Nanobody mutations against a FaeA-like protein

The surface this nanobody covers in the model is one face of a helix, a neighbouring loop and adjoining strands. It belongs to a FaeA-like family protein from Enterobacterales.

Target sequence: MDKLTKKERIYMNLGKICSTRMGETRSTDPYLPESCWPKTREVAEECGESIYVTRHWLLQLVGEGKVNCYQGGAGRSNSLRWCIPNR

Starting nanobody: EVQLVESGGGLVQPGGSLRLSCAASGFTFGIVATGWFRQAPGQEREFVAAIEESDGSTDYSDSAEGRFTISRDNAKNTVYLQMNSLKPEDTGVYFCVRHHLTPSNGLTTVWGQGTQVTVSS

Backbone model:
Amino acid sequence: MDKLTKKERIYMNLGKICSTRMGETRSTDPYLPESCWPKTREVAEECGESIYVTRHWLLQLVGEGKVNCYQGGAGRSNSLRWCIPNR
Amino acid sequence: EVQLVESGGGLVQPGGSLRLSCAASGFTFGIVATGWFRQAPGQEREFVAAIEESDGSTDYSDSAEGRFTISRDNAKNTVYLQMNSLKPEDTGVYFCVRHHLTPSNGLTTVWGQGTQVTVSS
Repeated sequence: MDKLTKKERIYMNLGKICSTRMGETRSTDPYLPESCWPKTREVAEECGESIYVTRHWLLQLVGEGKVNCYQGGAGRSNSLRWCIPNR
Repeated sequence: EVQLVESGGGLVQPGGSLRLSCAASGFTFGIVATGWFRQAPGQEREFVAAIEESDGSTDYSDSAEGRFTISRDNAKNTVYLQMNSLKPEDTGVYFCVRHHLTPSNGLTTVWGQGTQVTVSS
């Protein structure tokens, strides 16, 4: 097919954001600090998808071990942040 | 543990209406959003509609926009999908899906068992 699925696009765009932010840090750590992980809205805007659809596929990717999720504020969904492990 | 029970499915003629309900029971900590997906035979599940817990904002697929309305009844911990102007292509199993924070610092997706909607003359 000449189009990627929504899940695939979300994963690729998350990786793009993470790679960009890793290049902006001055750390040699192989992982972004959690405070630098993109929020759901940031991934959604990059992908052109709604927040719900973006979070839905990101959650599936977490279950597959391809994405990690961090919650910065207790009980608040708008504080969810995402990264790709080993990047 | 959260359990989701869908109801309201059935057989309806083209142009008809159905109201689907999604009632949650059990553990209700950390509800983030509730939505609906549907699956026609031989097709992958597709997004239909969702409502965010924090601000009540809604989202709809292109096929649902203008015909379906998602709403939430806080008193009953129930989310509804009002489906109007139904078409044969709306036929499928409709799943309620909830995004949930867990006490162990996790985020999880909970699926209902689904309710059949058939639009046929």

Structures and outcomes here are computed, not measured, with each mutation's effect inferred from how a structure prediction model scores the interface. Numbering is sequential along each chain. Every mutant is built from and compared with the reference, the best nanobody so far.

The starting nanobody has no reliable placement, so we cannot say what its CDR3 residues His99 and Leu107 touch. What does p.His99Asp + p.Leu107Ala do? The mutant is far superior by the score and becomes the reference. Asp99 hydrogen-bonds to target His56 and rests against Leu59, while Ala107 meets target Leu59 and Val62. This comparison cannot divide the credit between them.

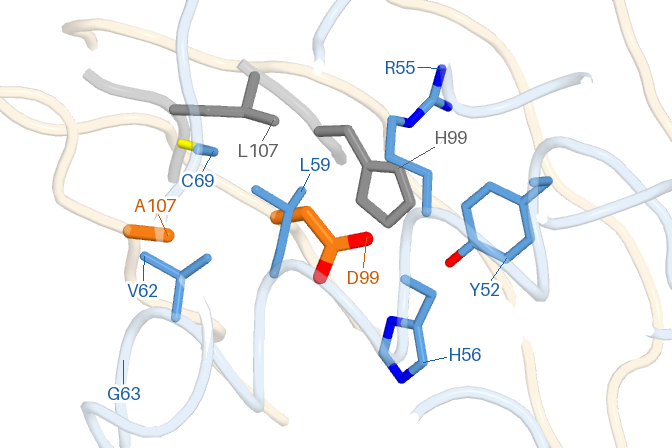
The mutations p.His99Asp + p.Leu107Ala near target His56, Leu59 and Val62, with old side chains gray, new ones orange and target residues blue. Throughout, dashed lines are the polar contacts of just the one model drawn; the discussion ignores those that don't recur across predictions.

Leu101, also in CDR3, lies against the target's strand residues Gln71 and Leu80. How does p.Leu101Ala fare? It is inferior by the score. Alanine only grazes target Leu59, and new hydrogen bonds from binder Asn105 to target Asn68 and Cys69 apparently cannot replace leucine's packing.

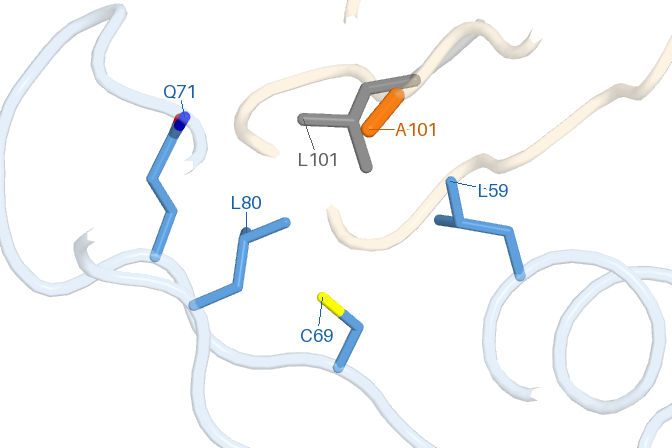
The p.Leu101Ala site with target Leu59, Gln71 and Leu80.

Asp99 touches target His56 and Leu59. What if p.Asp99Glu lengthens the acid? The score is essentially unchanged, and aspartate stays. Glutamate forms a salt bridge with target Arg55 and meets Tyr52, but gives up His56, so gains and losses may cancel.

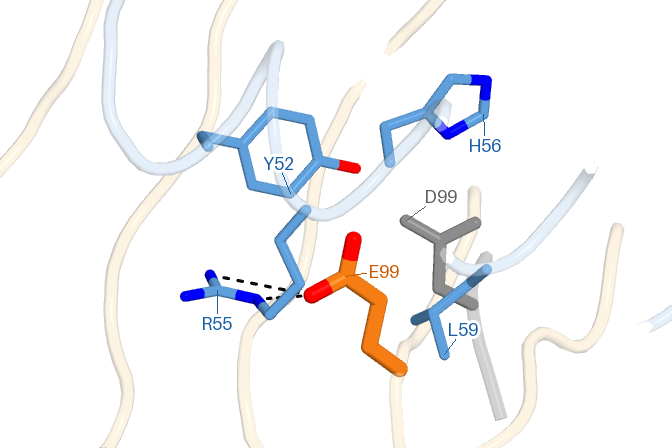
The p.Asp99Glu site with target Tyr52, Arg55 and His56.

In CDR1, Ala33 sits against target Tyr52, while Thr108 in CDR3 has no lasting contact. What comes of p.Ala33Gly + p.Thr108Glu? By the score, the pair is inferior. Gly33 hardly reaches Tyr52, Glu108 finds no partner, and binder Val32 leaves target Leu59. The missing methyl group is a possible cause, though it is not isolated here.

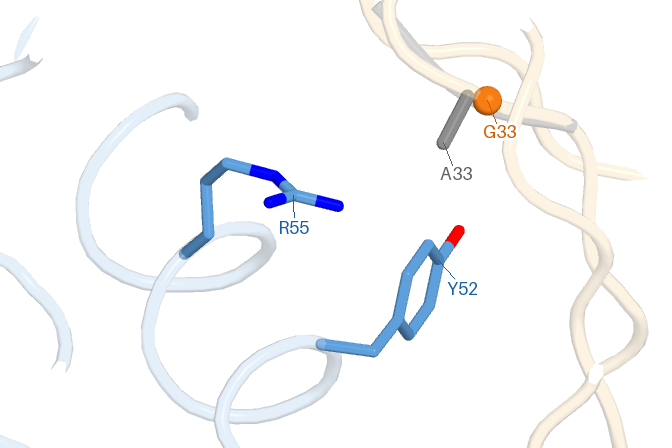
The p.Ala33Gly site with target Tyr52 and Arg55.

Ala107 contacts target Leu59 and Val62, and Thr109 in CDR3 contacts target Gln60. Where does p.Ala107Leu + p.Thr109Leu land? It is far inferior by the score, with no dependable placement. Crowding is plausible, but there are no contacts to tell us which leucine is responsible.

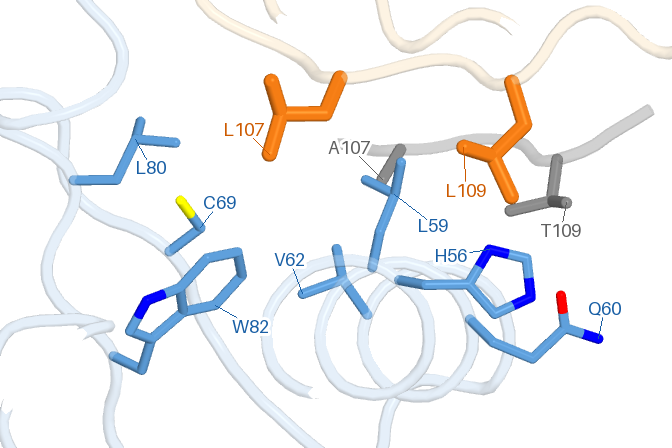
The p.Ala107Leu + p.Thr109Leu sites with target Leu59, Gln60 and Val62.

Now take Ala33, on target Tyr52, together with CDR3's His100, which has no consistent partner. What follows from p.Ala33Gly + p.His100Gln? The result is inferior by the score. Neither new residue holds a contact, and binder framework residue Phe37 also loses Tyr52, suggesting looser packing around that ring.

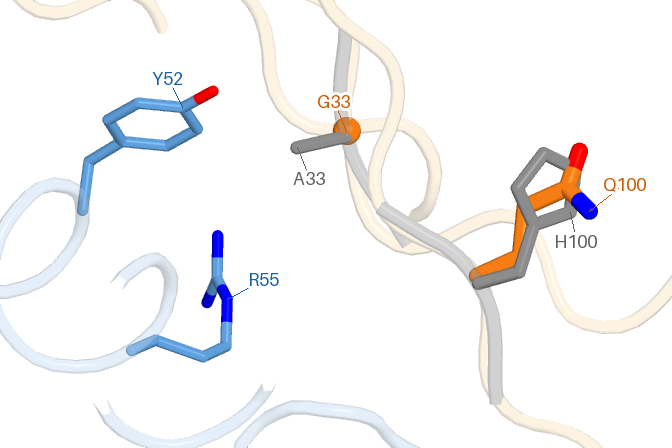
The p.Ala33Gly + p.His100Gln sites with target Tyr52 and Arg55.

Thr109 touches only target Gln60. What does p.Thr109Leu do alone? Superior by the score, this mutant becomes the reference. Leucine spans target His56, Leu59 and Gln60, its larger nonpolar side chain probably covering the helix more fully. That points to Leu107 as the trouble in the earlier leucine pair.

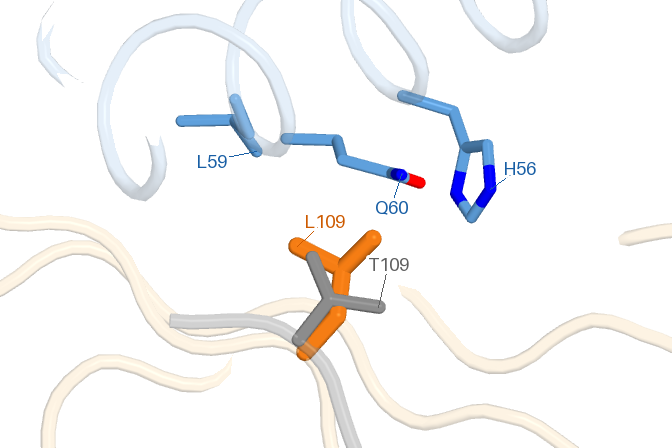
The p.Thr109Leu site with target His56, Leu59 and Gln60.

Ala33 still rests on target Tyr52. What happens when p.Ala33Trp brings in an aromatic side chain? The mutant proves far inferior by the score, and the model cannot place it reliably. Tryptophan probably needs more room than the site offers.

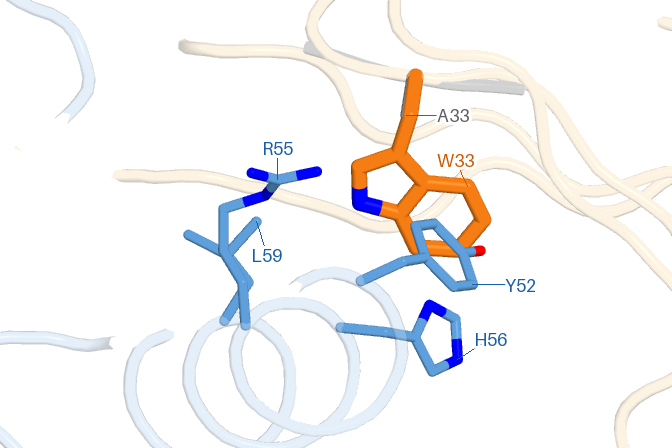
The p.Ala33Trp mutant laid onto the reference pose, with target Tyr52 and Arg55.

And what if p.Ala33Gly, by itself, removes the methyl group facing target Tyr52? This is inferior by the score. Glycine merely brushes target Tyr52 and Arg55, and binder Leu109 loses target Gln60. In this reference, the methyl seems to supply useful packing.

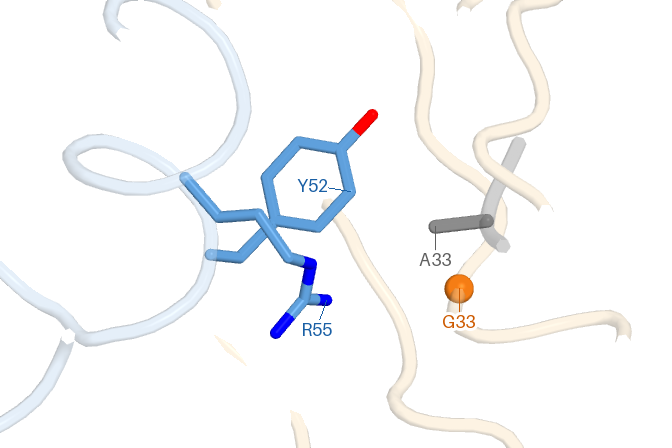
The p.Ala33Gly site beside target Tyr52 and Arg55.

Asp99 now hydrogen-bonds to target Tyr52 and His56, while Leu101 covers target Gln71 and Leu80. How does p.Asp99Glu + p.Leu101Ala compare? The score rates it inferior. Glu99 trades those hydrogen bonds for a salt bridge to target Arg55, and Ala101 scarcely reaches the strands. Given the single mutants, losing leucine is the likelier cost.

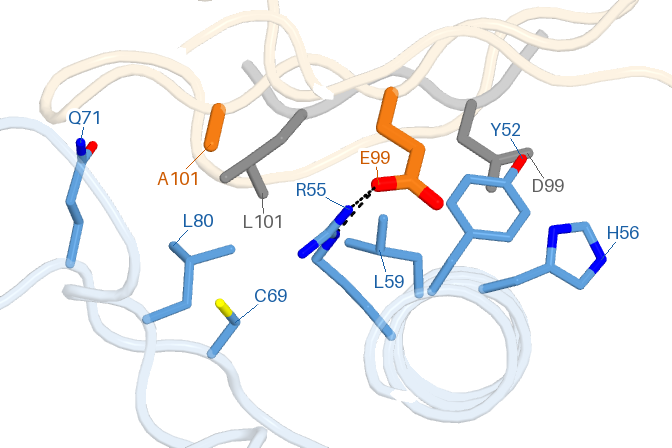
The p.Asp99Glu + p.Leu101Ala sites with target Arg55, His56, Gln71 and Leu80.

Ala107 lies against the target's nonpolar Leu59 and Val62. What should we expect from p.Ala107Met? It comes out far inferior by the score and has no trustworthy placement. Methionine suits nonpolar neighbours chemically, so its size is the probable obstacle.

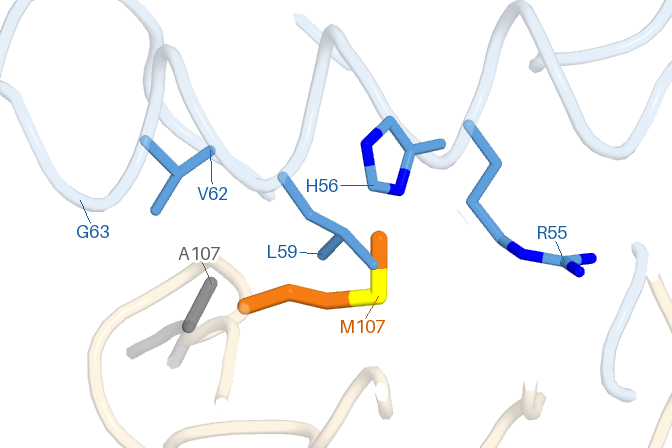
The p.Ala107Met mutant laid onto the reference pose, with target Leu59 and Val62.

Besides its hydrogen bonds to target Tyr52 and His56, Asp99 touches target Leu59. What does p.Asp99His, restoring the starting residue, do? It is superior by the score and gives us a new reference. Histidine hydrogen-bonds to target Tyr52, Arg55 and His56, and presses against all three and Leu59. Its ring seems to combine polar bonding with broad contact, which also suggests that the first mutant owes its gain to Ala107.

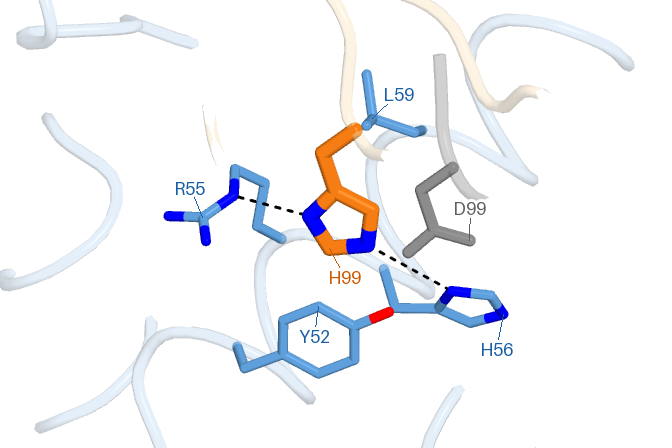
The p.Asp99His site with target Tyr52, Arg55, His56 and Leu59.

In this reference, Ala107 leans on target Leu80. What about the modest enlargement p.Ala107Val? By the score it is far inferior. Valine touches target Leu59 and Leu80, and the backbone of binder Gly35 gains a hydrogen bond to target Tyr52. However, His99 loses its own bond to that tyrosine, Leu101 leaves Leu80, and binder Asn105 loses its backbone bond with target Gln71. The branched side chain may wedge CDR3 out of position.

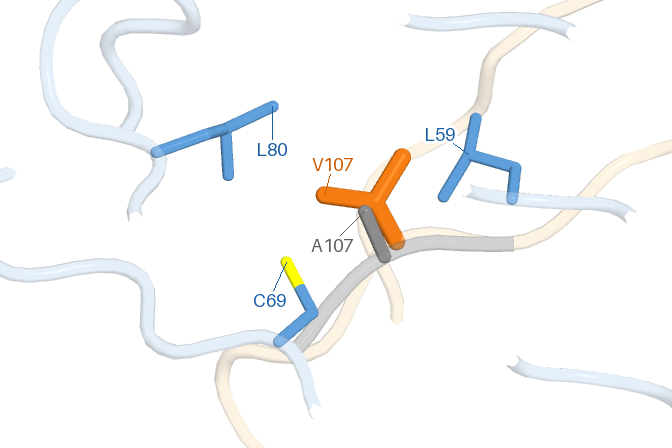
The p.Ala107Val site with target Leu59, Cys69 and Leu80.

With His99 in place, Ala33 still meets target Tyr52. How does p.Ala33Gly fare here? The score is about level, so alanine stays. Glycine only skims target Tyr52 and Arg55, and binder Leu109 loses target His56 and Gln60. Perhaps in compensation, the backbones of binder Gly35 and Val97 hydrogen-bond to Tyr52, and binder Asp59 meets target Ser50. A mutation's effect can depend on its surroundings.

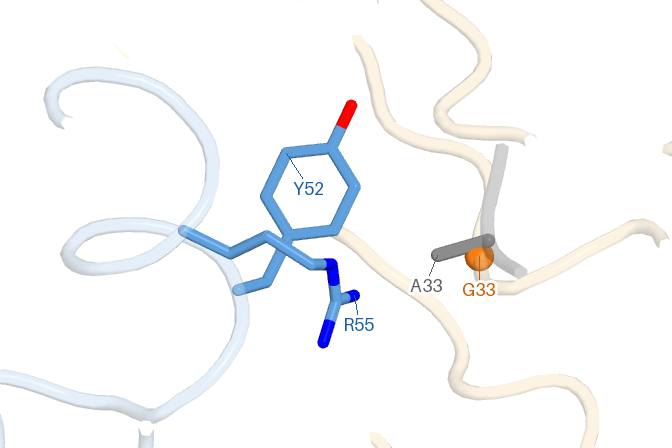
The p.Ala33Gly site near target Tyr52 and Arg55.

His99 both packs and hydrogen-bonds along the target helix. What happens with the similarly sized replacement p.His99Met? The score places it far inferior. Methionine still touches target Tyr52, Arg55, His56 and Leu59 but makes no hydrogen bonds, and binder Leu101 slips off target Leu80. Position 99 appears to need polar interactions, which histidine and both acids supply.

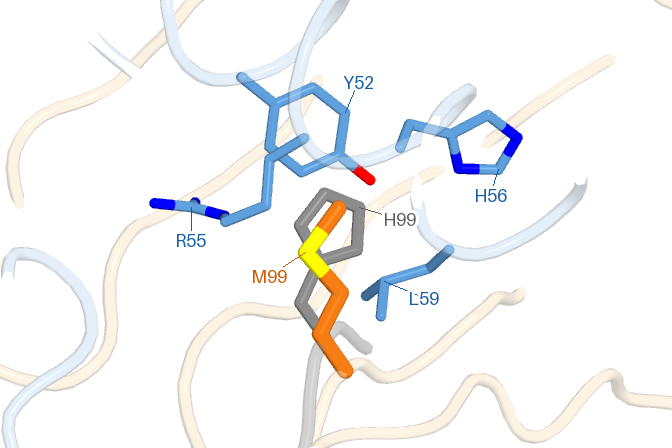
The p.His99Met site with target Tyr52, Arg55, His56 and Leu59.

Ala33 offers target Tyr52 a methyl group. What if p.Ala33Tyr offers it another tyrosine? The mutant is far inferior by the score, with no reliable placement. As with tryptophan, the ring is probably too bulky.

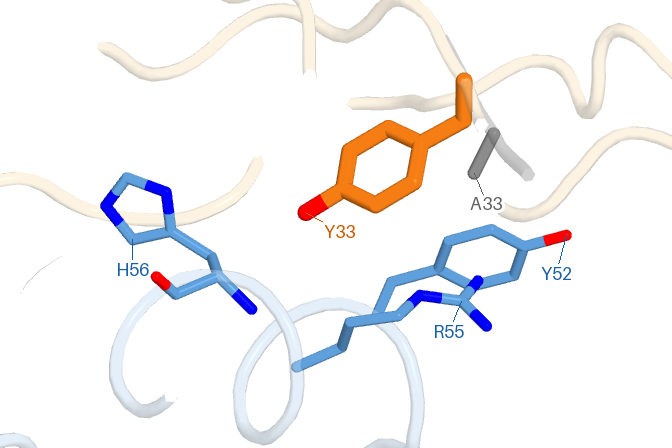
The p.Ala33Tyr site with target Tyr52, Arg55 and His56.

The best design overall is the reference produced by p.Asp99His, which differs from the start only by p.Leu107Ala + p.Thr109Leu. It is far superior to the start by the score, although confidence in its predicted interface is moderate.

Final nanobody: EVQLVESGGGLVQPGGSLRLSCAASGFTFGIVATGWFRQAPGQEREFVAAIEESDGSTDYSDSAEGRFTISRDNAKNTVYLQMNSLKPEDTGVYFCVRHHLTPSNGATLVWGQGTQVTVSS

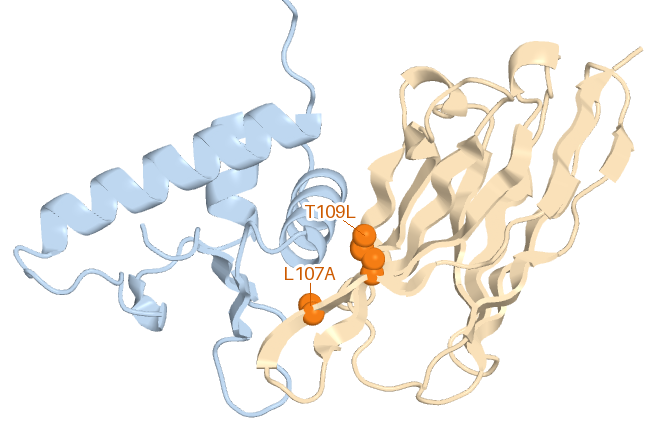
The final complex, with the target pale blue, the binder pale orange and side chains differing from the start as orange spheres.

So what does this target want from a binder? The predictions favor a polar residue at binder position 99, with histidine the best tried, engaging target Tyr52, Arg55 and His56. They favor leucine at binder position 109 to cover the helix, and at 101 to cover target Gln71 and Leu80. They also favor alanine at binder positions 107 and 33, with glycine at 33 keeping level only in the His99 reference. The changes to avoid, by these predictions, are enlarging 107, putting an aromatic ring at 33, trimming 101, and giving up polar bonds at 99 for packing alone.